# A nanobody interface on elongation factor 1-beta

The nanobody covered a stretch of β-strands and adjoining loops on *Archaeoglobus fulgidus* elongation factor 1-beta, a surface mixing hydrophobic and acidic side chains.

Target: MGSVMMKIRVMPSDVDVDLNEVLEKIKNIQMEGVEIRDSAIQPIAFGLKAIVLMAVMPDMEGIGDRYIEEIGKIEGVESVEIEDMELL

Starting nanobody: QVQLVESGGGLVQPGGSLRLSCAASGRLFSDPSSVVMAWFRQAPGQGLEAVATILGSGAITYYADSVKGRFTISRDNSKNTLYLQMNSLRAEDTAVYYCAAADPYDPSKEYWGQGTLVTVSS

Predicted complex (target, then binder):
Amino acid sequence: MGSVMMKIRVMPSDVDVDLNEVLEKIKNIQMEGVEIRDSAIQPIAFGLKAIVLMAVMPDMEGIGDRYIEEIGKIEGVESVEIEDMELL
Amino acid sequence: QVQLVESGGGLVQPGGSLRLSCAASGRLFSDPSSVVMAWFRQAPGQGLEAVATILGSGAITYYADSVKGRFTISRDNSKNTLYLQMNSLRAEDTAVYYCAAADPYDPSKEYWGQGTLVTVSS
């Protein structure tokens, strides 16, 4: 039994998307066992920014995918990708 | 050492089309899928304007409002080449167009080509 830490990158649908609002909506997602340990809005290139999250959740099949799917439903989100994953 | 070389500029009539190319080489392009690339332009007497940006895989693109629907950015990572297809050209598209690449490991570092001139005669 263990936990997994996921580094998640959220790309906006347009450069003008308010990523602070998107981040607040991400923080409001209620999923049992999922905890955001850290978050940042990071510059990528040429004025484009992304949200980077460090989330911990149970090492259970489907939980990570469901979390990614919920983030993807938020208005202003173009893509949600796992950049790194570590068993704890 | 990173090098970006634009080509494809020239004189075109309003309503016409041009395709710009940017040949990229150097240390960043051993992993092209990590390199964000863009086209910028500078019209006479104007500041530098972002035209389009493309993420390393080519799947995600962004456009300035002034060019949406007329311009298409694309890339071929097997050739390390960036493209800008410009359709329905207007006099206000007259500018020097620059290819740019961002260092994925140091966001303060951007690399630029020397530019290619596009003139749209009215």

All structures and rankings here came from computation, not measurement. Numbering is sequential along each chain, not by an antibody scheme, and residues are the nanobody's unless marked as the target's.

Initially, Val36, Ala38, Phe40, Ala100, Ala102 and Glu110 surrounded target Phe46. In CDR2, Leu55 and Ile60 lay against target Met11, while framework Lys68 formed a salt bridge with target Asp14.

## CDR2 and its neighbouring loops

Leu55→Phe with Tyr62→Asn ranked far lower than the starting design. Tyr62 had hydrogen-bonded to the backbone of target Pro12 and rested on target Ser13, Asp14, Val15 and Leu48. Asparagine probably could not span that surface, though the variant could not be placed reliably and Phe55 may also have contributed.

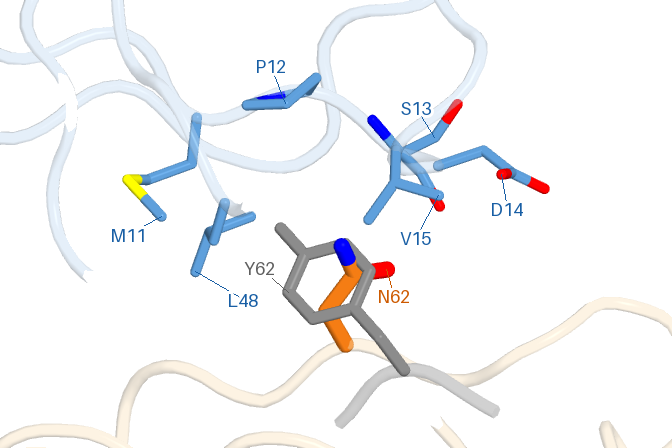
Tyr62→Asn beside target Met11 through Val15 and Leu48, with the old side chain gray, the new one orange and target residues blue. Each close-up shows one of several predicted models, with close polar atoms joined by dashes; some don't hold up in repeat predictions, and the text doesn't count them.

Val35→Tyr with Gly58→Asp was predicted to be neutral. Position 35 made no lasting contact, and Asp58 sat near the like-charged target Glu81. New contacts elsewhere, including a hydrogen bond from Tyr105 to target Arg9, may have offset any repulsion.

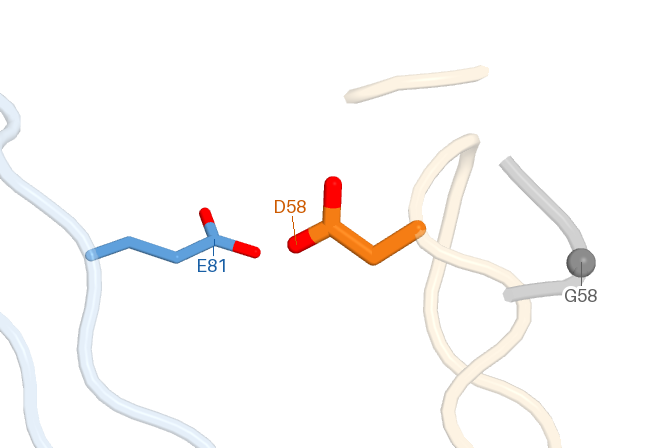
Gly58→Asp near target Glu81, with the old binder laid onto the new pose.

Leu55→Ile with Ser57→Ala also ranked level, so the starting design remained the current lead. The branched isoleucine met target Leu48 instead of Met11, and position 57 stayed unengaged. Ala102 reached target Ala45, but Lys68 lost its salt bridge.

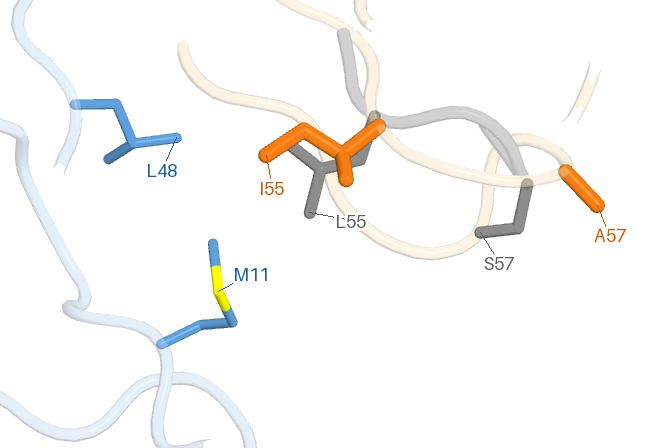
Leu55→Ile and Ser57→Ala with target Met11 and Leu48.

## CDR3 along the target strands

Gly58→Arg with Pro104→Met was predicted to boost binding slightly, and became the current lead. Arg58 found no steady partner, whereas Met104 reached target Arg9 and Ile44, which proline had not consistently touched. A longer, flexible hydrophobic side chain plausibly suited that spot, although the mutations were not separated.

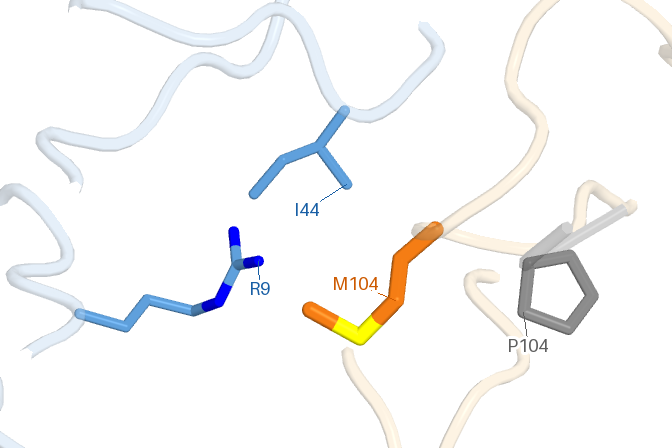
Pro104→Met with target Arg9 and Ile44.

Combining Val35→Arg, Ser57→Ala and Glu110→Ser left the ranking essentially unchanged. Positions 35 and 57 stayed out of regular contact, and serine touched target Phe46 as glutamate had, suggesting that this contact needed no charge.

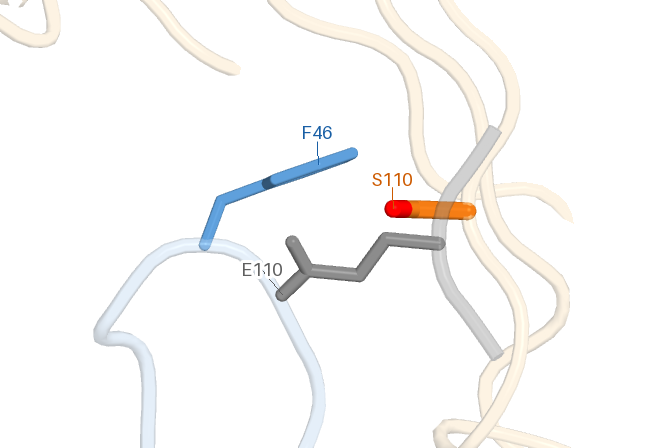
Glu110→Ser beside target Phe46.

Pro107→Leu with Glu110→Asn probably ranked lower than the current lead. Leucine settled against target Pro43 and Ile44, which proline had only grazed, and Asn110 stayed on target Phe46. However, Tyr62 lost its hydrogen bond and its contacts with target Ser13 and Asp14, perhaps outweighing the gains.

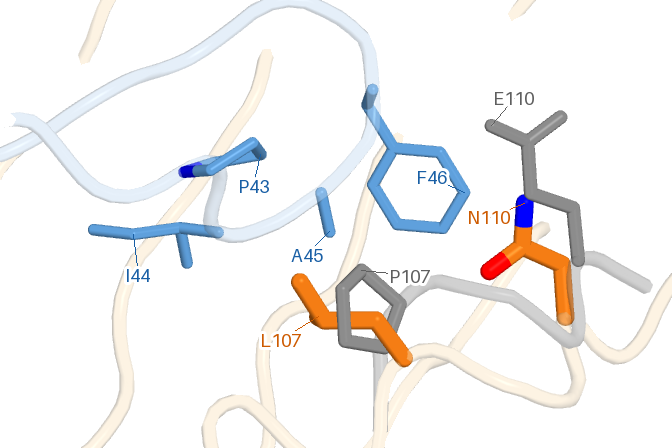
Pro107→Leu and Glu110→Asn along target Pro43 through Phe46.

## The pocket around target Phe46 and the CDR2 flank

Ala38→Tyr with Tyr62→Trp was expected to be a far weaker binder, and yielded no dependable model of the complex. Tyrosine may have crowded target Phe46 where alanine had fitted, while tryptophan added bulk and removed the hydroxyl at position 62.

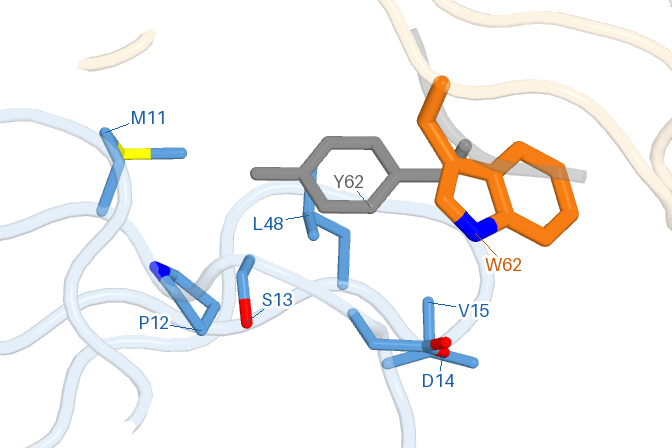
Tyr62→Trp with target Met11 through Val15 and Leu48.

Ile60→Ser with Ala100→Ile was predicted to diminish binding. Ile60 had only brushed the target, whereas serine hydrogen-bonded to target Glu78. Ile100 still touched target Phe46, but Tyr62 lost target Val15 and Met104 lost target Ile44. The new polar contacts apparently did not compensate for the altered hydrophobic packing.

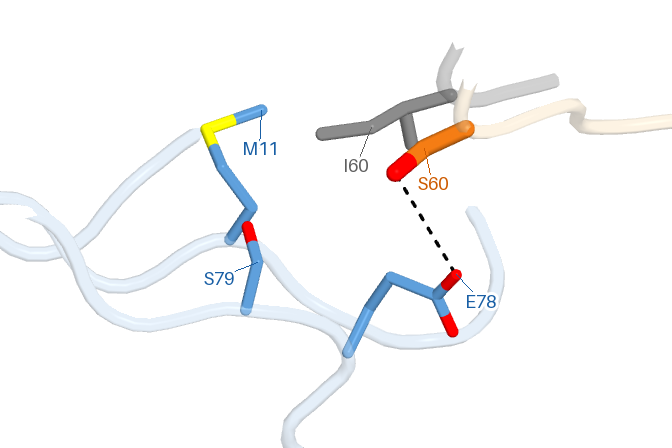
Ile60→Ser with target Met11, Glu78 and Ser79.

Ala100→Trp with Ala102→Trp ranked far lower. Both alanines had lined the pocket for target Phe46, and two indole rings probably filled the space it needed. The resulting pose was too uncertain to confirm this.

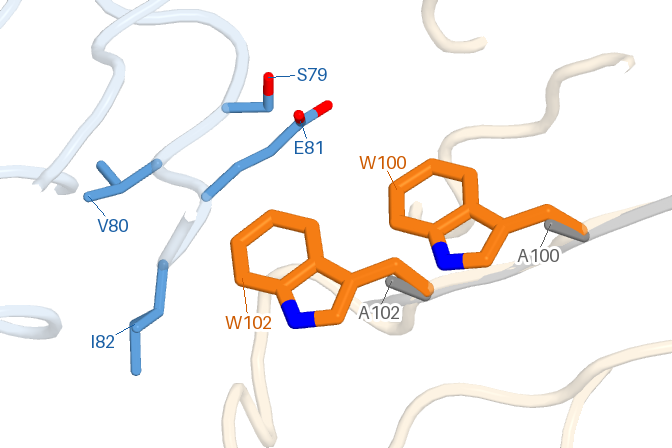
Ala100→Trp and Ala102→Trp with target Ser79 through Ile82, the old binder overlaid on the new pose.

Val36→Trp with Ala101→Met was predicted to be strongly deleterious. Val36 had rested on target Ala45 and Phe46, and Ala101 had just reached the latter. No trustworthy pose emerged, but crowding was again a reasonable inference.

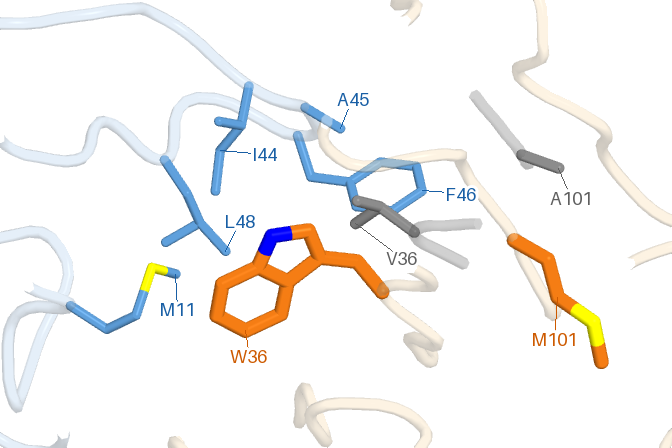
Val36→Trp and Ala101→Met with target Met11, Ile44 through Phe46, and Leu48.

## CDR2 over target Met11 and Glu81

Leu55→Val with Glu110→Asn was expected to be a stronger binder, and both mutations were carried forward. In the previous lead, Leu55 had touched target Met11 and Leu48; valine kept only Met11, and Asn110 retained target Phe46. Ile60 closed onto target Met11 and an unfavorable pairing of Asp65 with target Asp14 disappeared, although Met104 left target Ile44. The shorter side chains may have allowed better seating.

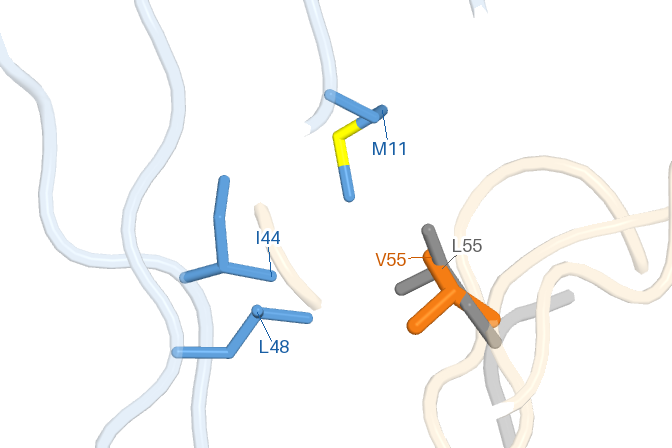
Leu55→Val with target Met11, Ile44 and Leu48.

Arg58→Asp with Asn110→Asp was predicted to be neutral. In the current lead, Arg58 had formed a salt bridge with target Glu81, and aspartate replaced it with a like charge. Asp110 remained against target Phe46. The salt bridge therefore seemed to matter little, as is common for pairs exposed to water.

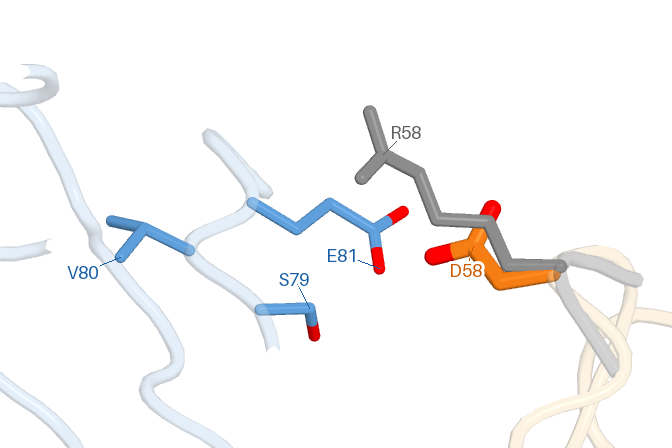
Arg58→Asp near target Ser79, Val80 and Glu81, with the old binder superimposed on the new pose.

## CDR1 and CDR3 around target Pro43 to Phe46

Together, Pro32→Val, Asp103→Leu and Pro107→Leu were predicted to be beneficial, and this variant became the current lead. Val32 made no persistent contact, Leu103 skimmed target Ile44, and Leu107 lay against target Pro43. Met104 regained target Ile44 and Tyr105 reached target Gln42. A more hydrophobic CDR3 may have suited this strand, but no single mutation could be credited.

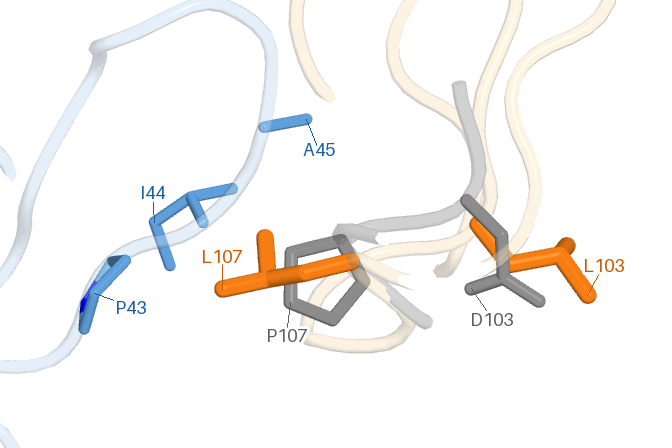
Asp103→Leu and Pro107→Leu with target Pro43, Ile44 and Ala45.

Ala38→Tyr with Ala101→Phe ranked far lower. Both alanines had bordered target Phe46, Ala101 only marginally. The complex could not be modelled with confidence, consistent with aromatic bulk obstructing the pocket.

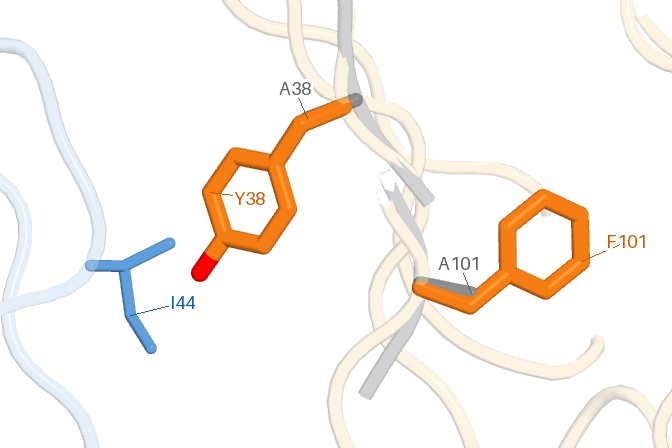
Ala38→Tyr and Ala101→Phe with target Ile44, the old binder overlaid on the new pose.

Met37→Leu with Ala59→Gly was expected to be a weaker binder. Position 37 lost a faint contact with target Phe46, and position 59 had no stable contact either way. These small differences did not explain the drop.

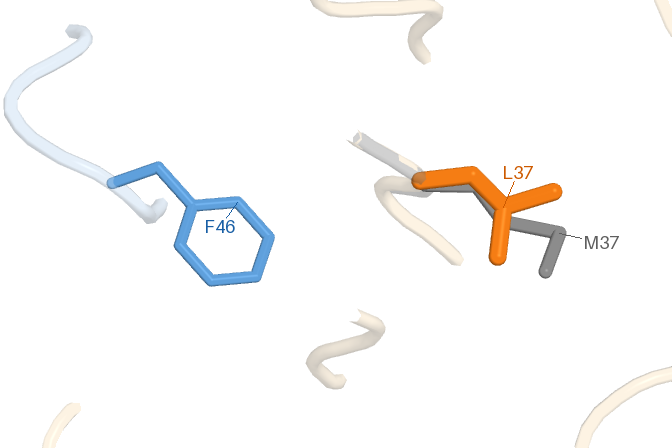
Met37→Leu near target Phe46.

The reversions Leu107→Pro and Asn110→Glu ranked level with the current lead. Proline gave up target Pro43, glutamate kept target Phe46, and Trp112 joined it there. This suggested that the earlier gains did not depend on keeping Leu107 and Asn110.

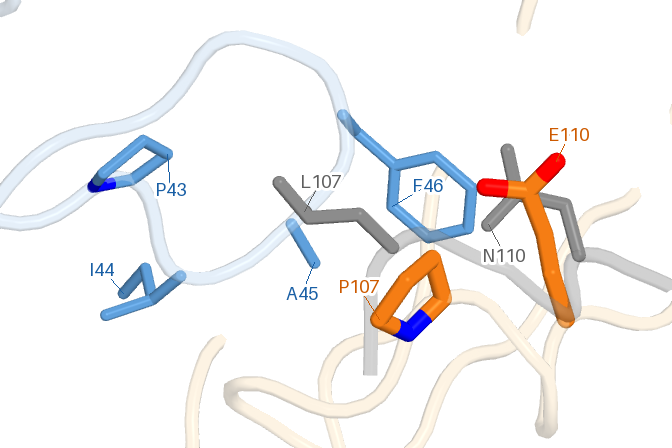
Leu107→Pro and Asn110→Glu along target Pro43 through Phe46.

For Ser57→Ala with Asn110→Gln, the prediction was also neutral, and the current lead stood. Position 57 remained unengaged, and glutamine touched target Phe46 like every other residue tried at 110.

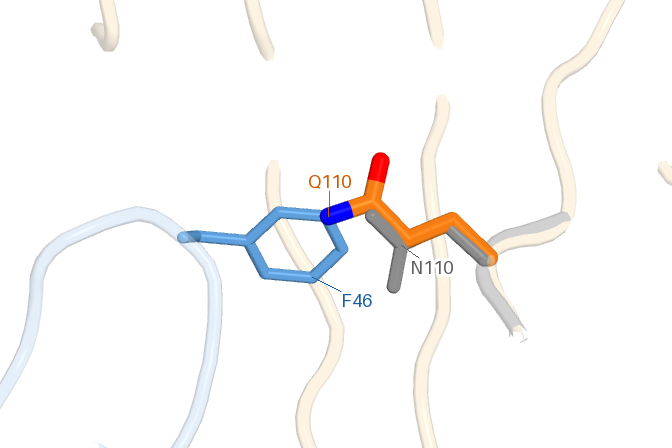
Asn110→Gln beside target Phe46.

## The whole interface

The best design carried Pro32→Val, Leu55→Val, Gly58→Arg, Asp103→Leu, Pro104→Met, Pro107→Leu and Glu110→Asn. It ranked far higher than the start, with a confidently modelled interface.

Final nanobody: QVQLVESGGGLVQPGGSLRLSCAASGRLFSDVSSVVMAWFRQAPGQGLEAVATIVGSRAITYYADSVKGRFTISRDNSKNTLYLQMNSLRAEDTAVYYCAAALMYDLSKNYWGQGTLVTVSS

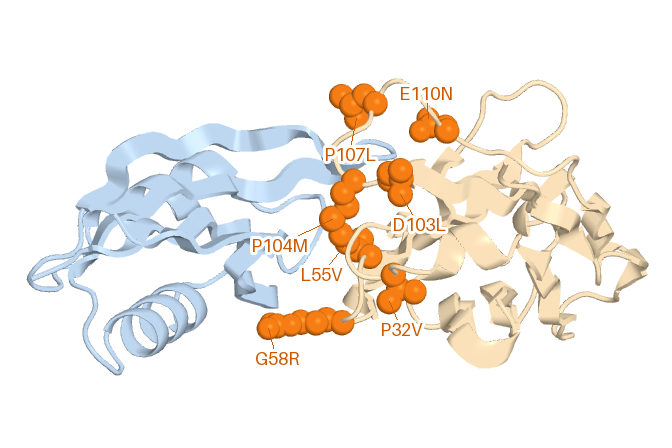
The final complex, with the target pale blue, the binder pale orange and side chains that differ from the start as orange spheres.

The predictions favored a hydrophobic pocket for target Phe46, built from Phe40 and the small side chains of Val36, Ala38, Ala100 and Ala102. In CDR2 they favored tyrosine at 62, hydrogen-bonded to the backbone of target Pro12, with aliphatic Val55 and Ile60 over target Met11. The preferred CDR3 laid hydrophobic side chains, including Met104, along target Ile44, while Tyr105 paired with that residue's backbone and hydrogen-bonded to target Glu83.

Positions 35, 57, 58 and 110 appeared tolerant. The predictions argued most strongly against large aromatics at 36, 38 or 100 to 102, and against replacing Tyr62, although each of these changes was only tried alongside another mutation.